Designing a minibinder against a fungal lectin

The target is a lectin, a carbohydrate-binding protein, from the Agaricomycetes fungi.

Its sequence, which may be one domain of the protein, is: MSYKITVRVYQTNPDTFFRIVEQTVWKYANGGTWAASNGEHVLTMGGSGTSGTIRFVADNGEKFIVALGVHNYKRWGDIVTNLTDEQTGVVINPQYYDGTPDRAHARESQLADYSVKNVQGRNFTINYTVADGNDLRANIIIG

The starting design is a 64-residue minibinder: MIKELTVYLPKEEVKYLYVAAKGKIIKIPTTDLNYINEDVFIELKGEVEYNGKLYYEVNVKFYD

Predicted complex (target, then binder):
């Protein structure tokens, strides 16, 4: 049973623009893709048990990753902030499945809403506006 | 064990792809996205356009 997460990104801060520099899809559960249409980013997954990431970078050097997926038939989300240049989606996406405790915990928590601040005090939020079923919708809010 | 991802990189904004294989970070320029060594297999699948922006679509396989 396939799943889709339609993502919109909102940036509310006045000074710092974040751009997308990477999107990844983990190749379990029949894989998946990222696509975009009408200003939305769509993660399609072949089943429960996989995920994808979006990596954002600002000109001031701030970097973060959003991870979105489906675990045991429920959506989950995580945000990893304060990245080095080497902590990319290719490096982090597999960590949700390799026994890394904080990553596994985040996936297993199956949150529909999640917020975290980076060391600069900037807030990042995942908010699933449609949090159940196969056609999921999430907002990413960059403070 | 082989791990595999599909990766989308904005063509004009990103210069490097980073892969962690067997405890080492490999830094690959986006000018060299058909990259093979003993631990890492990277294949440039092509380019896709969406939201008015060109992306490299890349398949990444690596051993853990």
């Amino acid at each position: 049973m396939s799943y889709k997460i339609t993502v919109r990104v909102y940036q509310t801060n006045p000074d710092t623009f974040f751009r997308i520099v990477e999107q990844t899809v983990w190749k379990y559960a029949n894989g998946g893709t990222w696509a975009a249409s009408n200003g939305e980013h769509v993660l399609t997954m072949g089943g429960s048990g996989t995920s994808g990431t979006i990596r954002f970078v600002a000109d001031n050097g701030e970097k973060f990753i959003v991870a979105l997926g489906v675990h045991n038939y429920k959506r989950w989300g995580d945000i990893v902030t304060n990245l080095t240049d080497e902590q990319t989606g290719v490096v982090i996406n597999p960590q949700y499945y390799d026994g890394t405790p904080d990553r596994a915990h985040a996936r297993e928590s199956q949150l529909a809403d999640y917020s975290v601040k980076n060391v600069q005090g900037r807030n990042f939020t995942i908010n699933y506006t449609v949090a159940d079923g196969n056609d999921l919708r999430a907002n990413i809010i960059i403070g | 064990m082989i791990k595999e991802l599909t990766v989308y990189l904005p063509k004009e904004e990103v210069k490097y792809l980073y892969v962690a294989a067997k405890g080492k970070i490999i830094k690959i320029p986006t000018t060299d996205l058909n990259y093979i060594n003993e631990d890492v297999f990277i294949e440039l699948k092509g380019e896709v356009e969406y939201n008015g922006k060109l992306y490299y679509e890349v398949n990444v396989k690596f051993y853990d």

The site centres on a target strand running from R19 to W26 and the loop residue K27 just beyond it. Nearby lie target W34 to A36 on another strand, E86 and T88 in a loop, and V90 to P94 in a helical region. The binder's first strand pairs with the central target strand through backbone hydrogen bonds.

All structures and binding effects here are computed, not measured. Each round makes one substitution in the reference, the best design so far, and compares the two.

How does E13R change binding to the target?

Prediction: It erodes binding sharply, and the reference stays. Binder E13, in a loop, forms a salt bridge with target R19. With arginine there, the binder cannot be placed reliably on the target. The likely cause is that an attraction gives way to repulsion between positive charges.

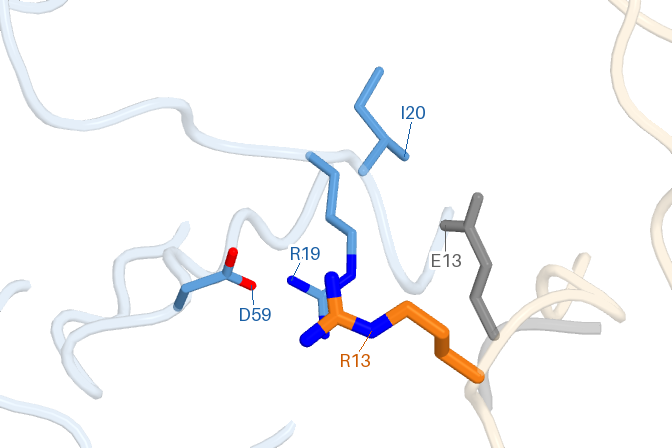
E13R overlaid on the earlier pose near target R19, I20 and D59, with the old side chain gray, the new one orange and target residues blue. Only one of the repeated predictions is pictured each time, with dashes for its possible hydrogen bonds; the text counts only contacts that most of the models share.

Does N59I impair binding?

Prediction: Yes, severely, so asparagine is kept. Binder N59, on the sixth strand, only grazes target K27, and the variant has no dependable bound arrangement. A hydrophobic group may be a poor neighbour for that lysine, but so faint a contact does not explain so large a loss.

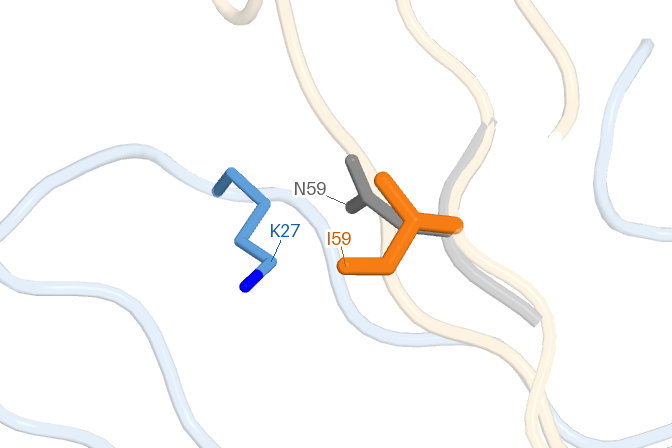
N59I overlaid on the earlier pose beside target K27.

Is binding gained or reduced with Y50Q?

Prediction: Gained, by a wide margin, and this variant becomes the reference. On the binder's fifth strand, tyrosine rests against target A35 and A36. Glutamine keeps those contacts and adds a hydrogen bond to target Q23, while contacts shift around the binder's N-terminus. Tyrosine may simply fit poorly here, so the new bond need not be the cause.

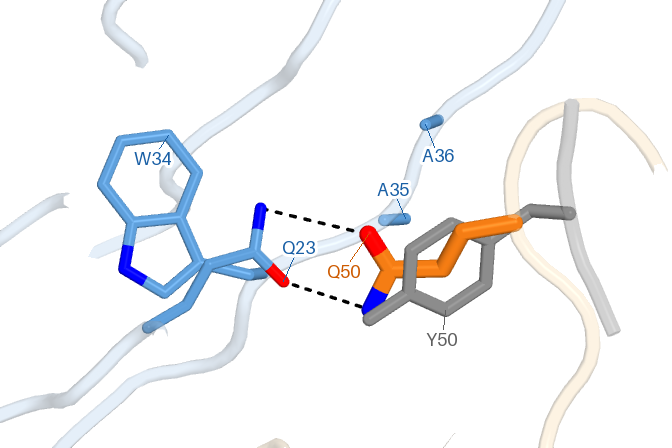
Y50Q with target Q23, W34, A35 and A36.

What does V14I do to binding?

Prediction: It leaves binding much as it is, and the reference stands. Both side chains at this binder loop position touch target V21, so the extra carbon appears to add little.

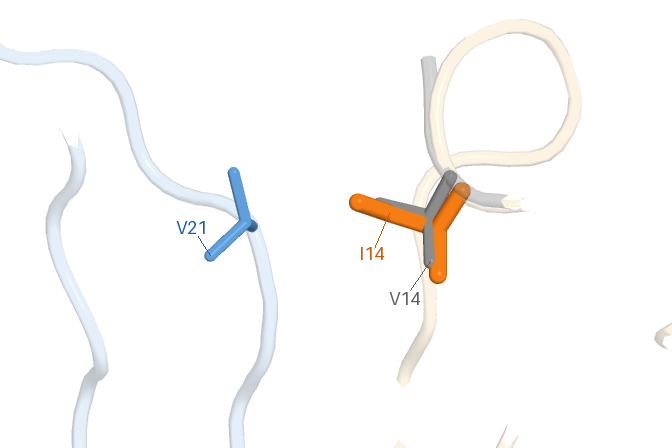
V14I beside target V21.

Does Q50F weaken binding?

Prediction: No; binding is left intact, though glutamine stays in the reference. Phenylalanine gives up the hydrogen bond and instead lies against target Q23, W34, A35 and A36. That bond is therefore dispensable, and an aromatic ring is acceptable. Tyrosine's hydroxyl group may be what suits this spot poorly.

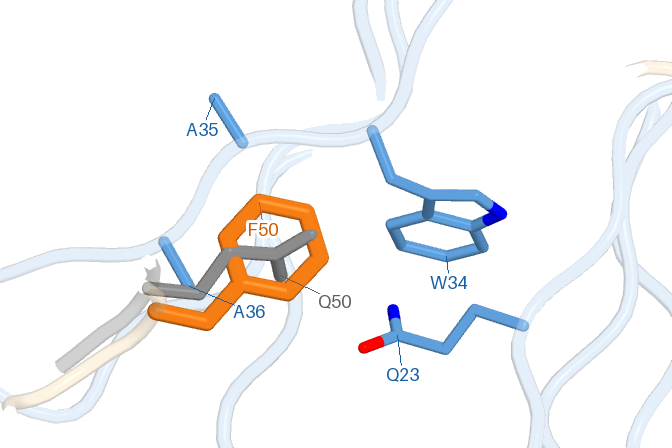
Q50F with target Q23, W34, A35 and A36.

Is binding gained or reduced with T6E?

Prediction: Neither; it is about the same, and threonine is retained. This first-strand binder position hydrogen-bonds to target V25 through the backbone, which glutamate does too.

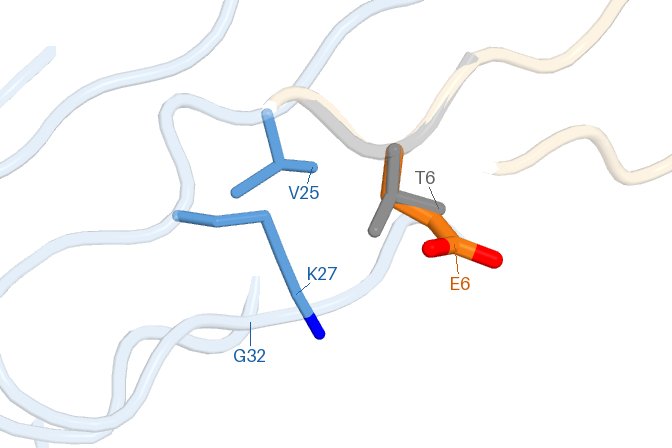
T6E with target V25, K27 and G32.

How does Y55V affect binding?

Prediction: It makes little difference and is not carried forward. Binder Y55, on the sixth strand, brushes target I20 and Q23, while valine makes no lasting contact. The ring seems to contribute little at this edge.

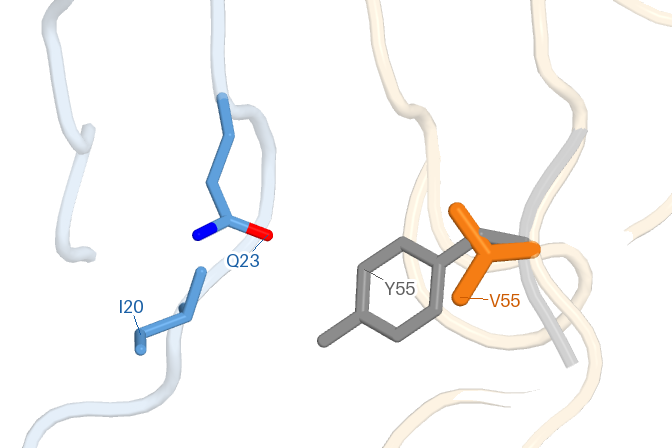
Y55V near target I20 and Q23.

Does E4T impair binding?

Prediction: Yes, binding is greatly impaired, so glutamate stays. Binder E4, on the first strand, meets target K27 through backbone pairing, packing and a salt bridge. Threonine preserves the first two but has no charge, which points to the lost salt bridge as the cause. Binder M1 and K3 also lose packing against target D98.

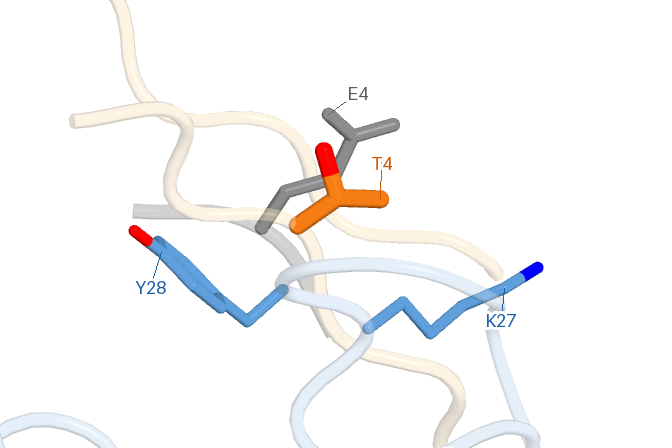
E4T with target K27 and Y28.

Is binding gained or reduced with K3M?

Prediction: Reduced, and the reference is unchanged. Binder K3, on the first strand, lies against target W26, P94 and D98 and forms a salt bridge with D98. Methionine keeps only the W26 contact. Losing the others plausibly explains the drop in this particular reference.

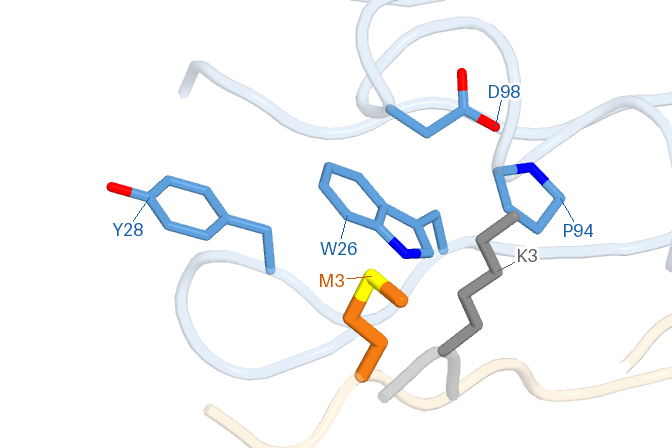
K3M with target W26, Y28, P94 and D98.

How does K53F change binding?

Prediction: It leaves binding about as is, and lysine remains. On the binder's sixth strand, K53 scarcely reaches target I20, and phenylalanine finds no steady partner. A hydrophobic ring presumably helps only where it has a surface to cover.

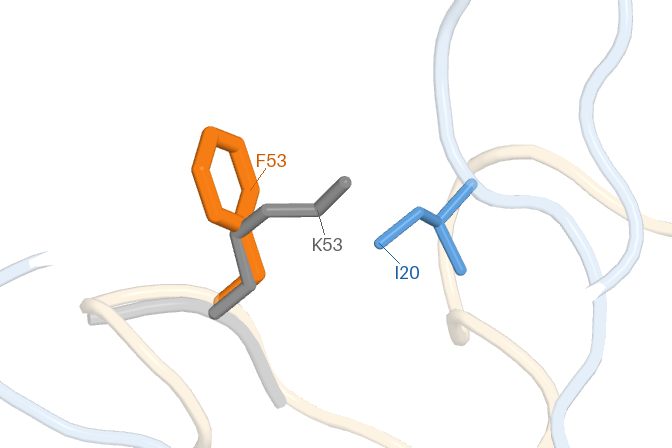
K53F near target I20.

Does P10L impair binding?

Prediction: No, it improves binding, and the variant becomes the reference. At the end of the binder's first strand, both residues sit against target V21, but leucine adds a backbone hydrogen bond to it. Proline lacks the amide hydrogen needed to donate such a bond, so replacing it probably helps by extending the strand pairing. Contacts also shift at the strand's other end, where binder M1 moves to target Y28 and binder K3 leaves target P94.

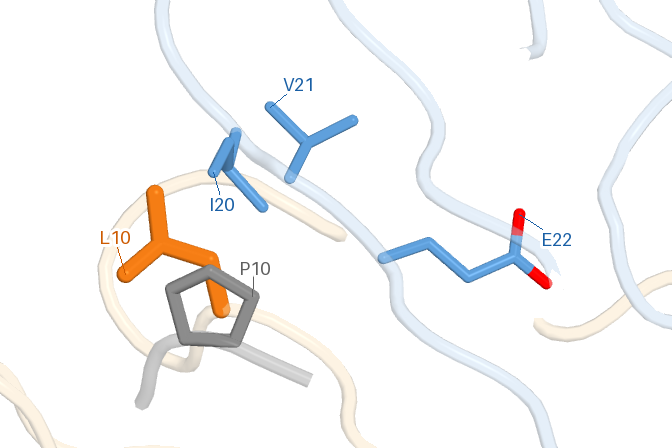
P10L with target I20, V21 and E22.

Is binding gained or reduced with L5I?

Prediction: Neither, so leucine is kept. From the binder's first strand, both isomers nestle against target W26, V90 and P94, with isoleucine trading target N93 for T24. This largely hydrophobic patch seems to accept either shape.

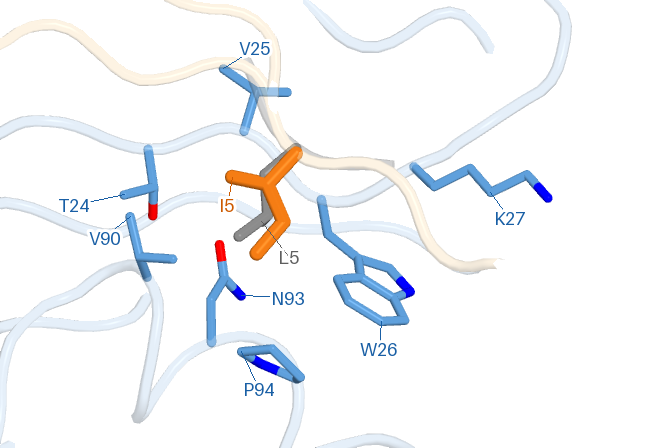
L5I among target T24, W26, V90, N93 and P94.

What effect does I25L have on binding?

Prediction: Hardly any, and the reference stands. Either side chain on the binder's third strand leans on target E86, consistent with a swap that preserves size and chemistry.

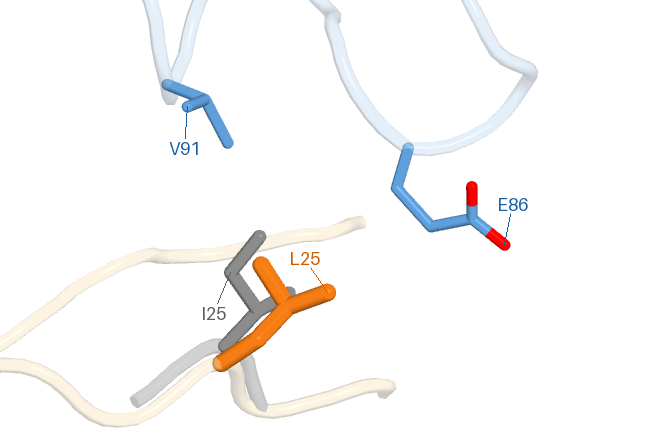
I25L with target E86 and V91.

Does K3G weaken binding?

Prediction: No; binding is essentially intact, though glycine is not adopted. Binder K3 now contacts only target W26, which glycine just skims. Why should removing the side chain cost less than methionine does? The two rounds use different references, and in this one lysine has no salt bridge to target D98, so there is probably less to lose.

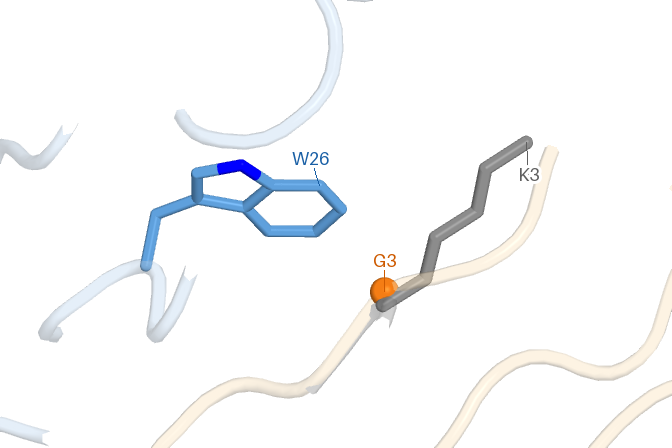
K3G beside target W26.

Is binding gained or reduced with Y18R?

Prediction: Neither; it is about unchanged, and tyrosine stays. On the binder's second strand, both residues lie against target E86 and T88, and arginine also reaches D85. Despite these acidic neighbours, no salt bridge appears, which may be why the charge brings no benefit.

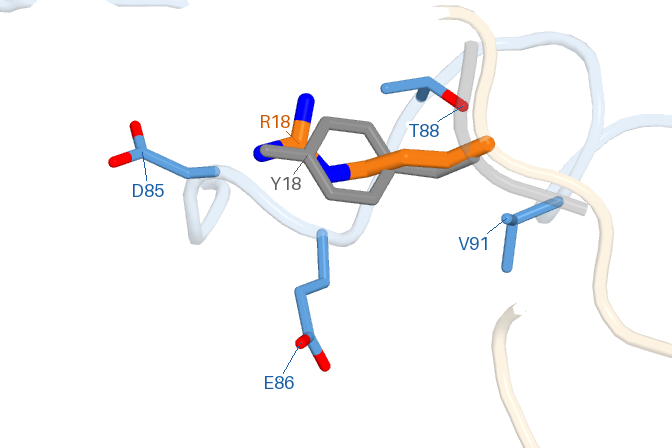
Y18R with target D85, E86, T88 and V91.

How does F62W alter binding?

Prediction: It leaves binding much the same and is not retained. Either ring on the binder's sixth strand covers target W26 and P94, and the larger one finds no additional partner.

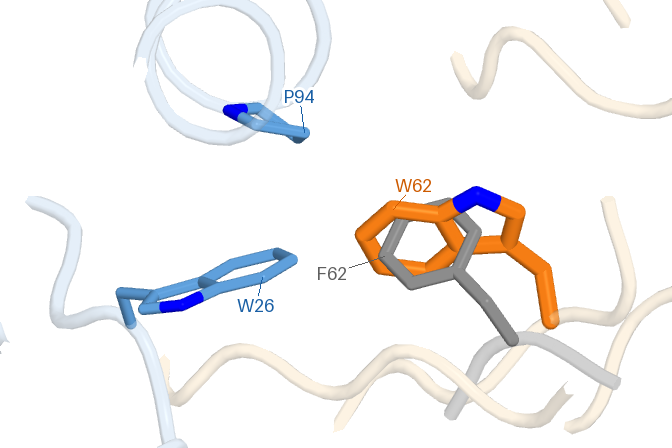
F62W with target W26 and P94.

Does V7A impair binding?

Prediction: No; binding holds about level, and the reference stays. Binder V7, on the first strand, rests on target T24 and V90, which alanine hardly reaches. Binder L5 picks up a contact with target T24, perhaps compensating.

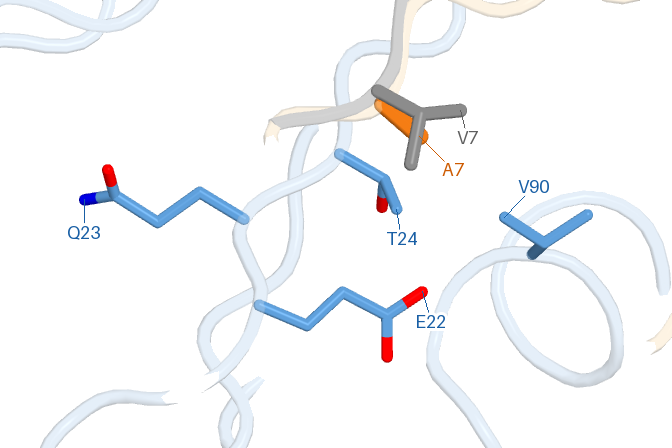
V7A with target E22, Q23, T24 and V90.

The best design of the series carries Y50Q and P10L. It is predicted to bind far better than the start, with a confidently modelled interface.

Its sequence is: MIKELTVYLLKEEVKYLYVAAKGKIIKIPTTDLNYINEDVFIELKGEVEQNGKLYYEVNVKFYD

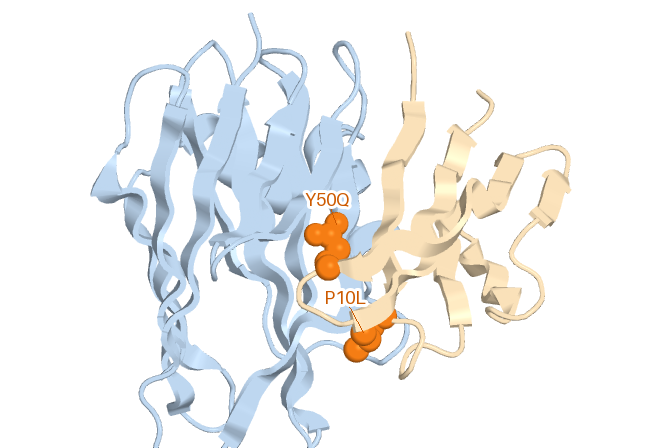
The final complex, with the target pale blue, the binder pale orange and the side chains changed by P10L and Y50Q as orange spheres.

The predictions favor a binder strand whose positions 4, 6, 8 and 10 pair with the backbone of target K27, V25, Q23 and V21. Position 10 does better with leucine, whose backbone can donate a hydrogen bond, than with proline. Acidic side chains are favored at both ends of this pairing, with binder E4 facing target K27 and binder E13 facing target R19. Binder N59, which hydrogen-bonds to target K27 in the final model, is also worth keeping.

Beside the strand, the modelled interface places hydrophobic groups on target W26 and P94: leucine or isoleucine at binder position 5, and phenylalanine or tryptophan at 62. Against target A35 and A36, binder position 50 favors glutamine or phenylalanine over tyrosine. Binder positions 6, 7, 14, 18, 25, 53 and 55 tolerate the substitutions tried. The predictions argue against methionine at 3 where lysine reaches target D98, and most strongly against reversing the charge at 13, removing it at 4, or putting isoleucine at 59.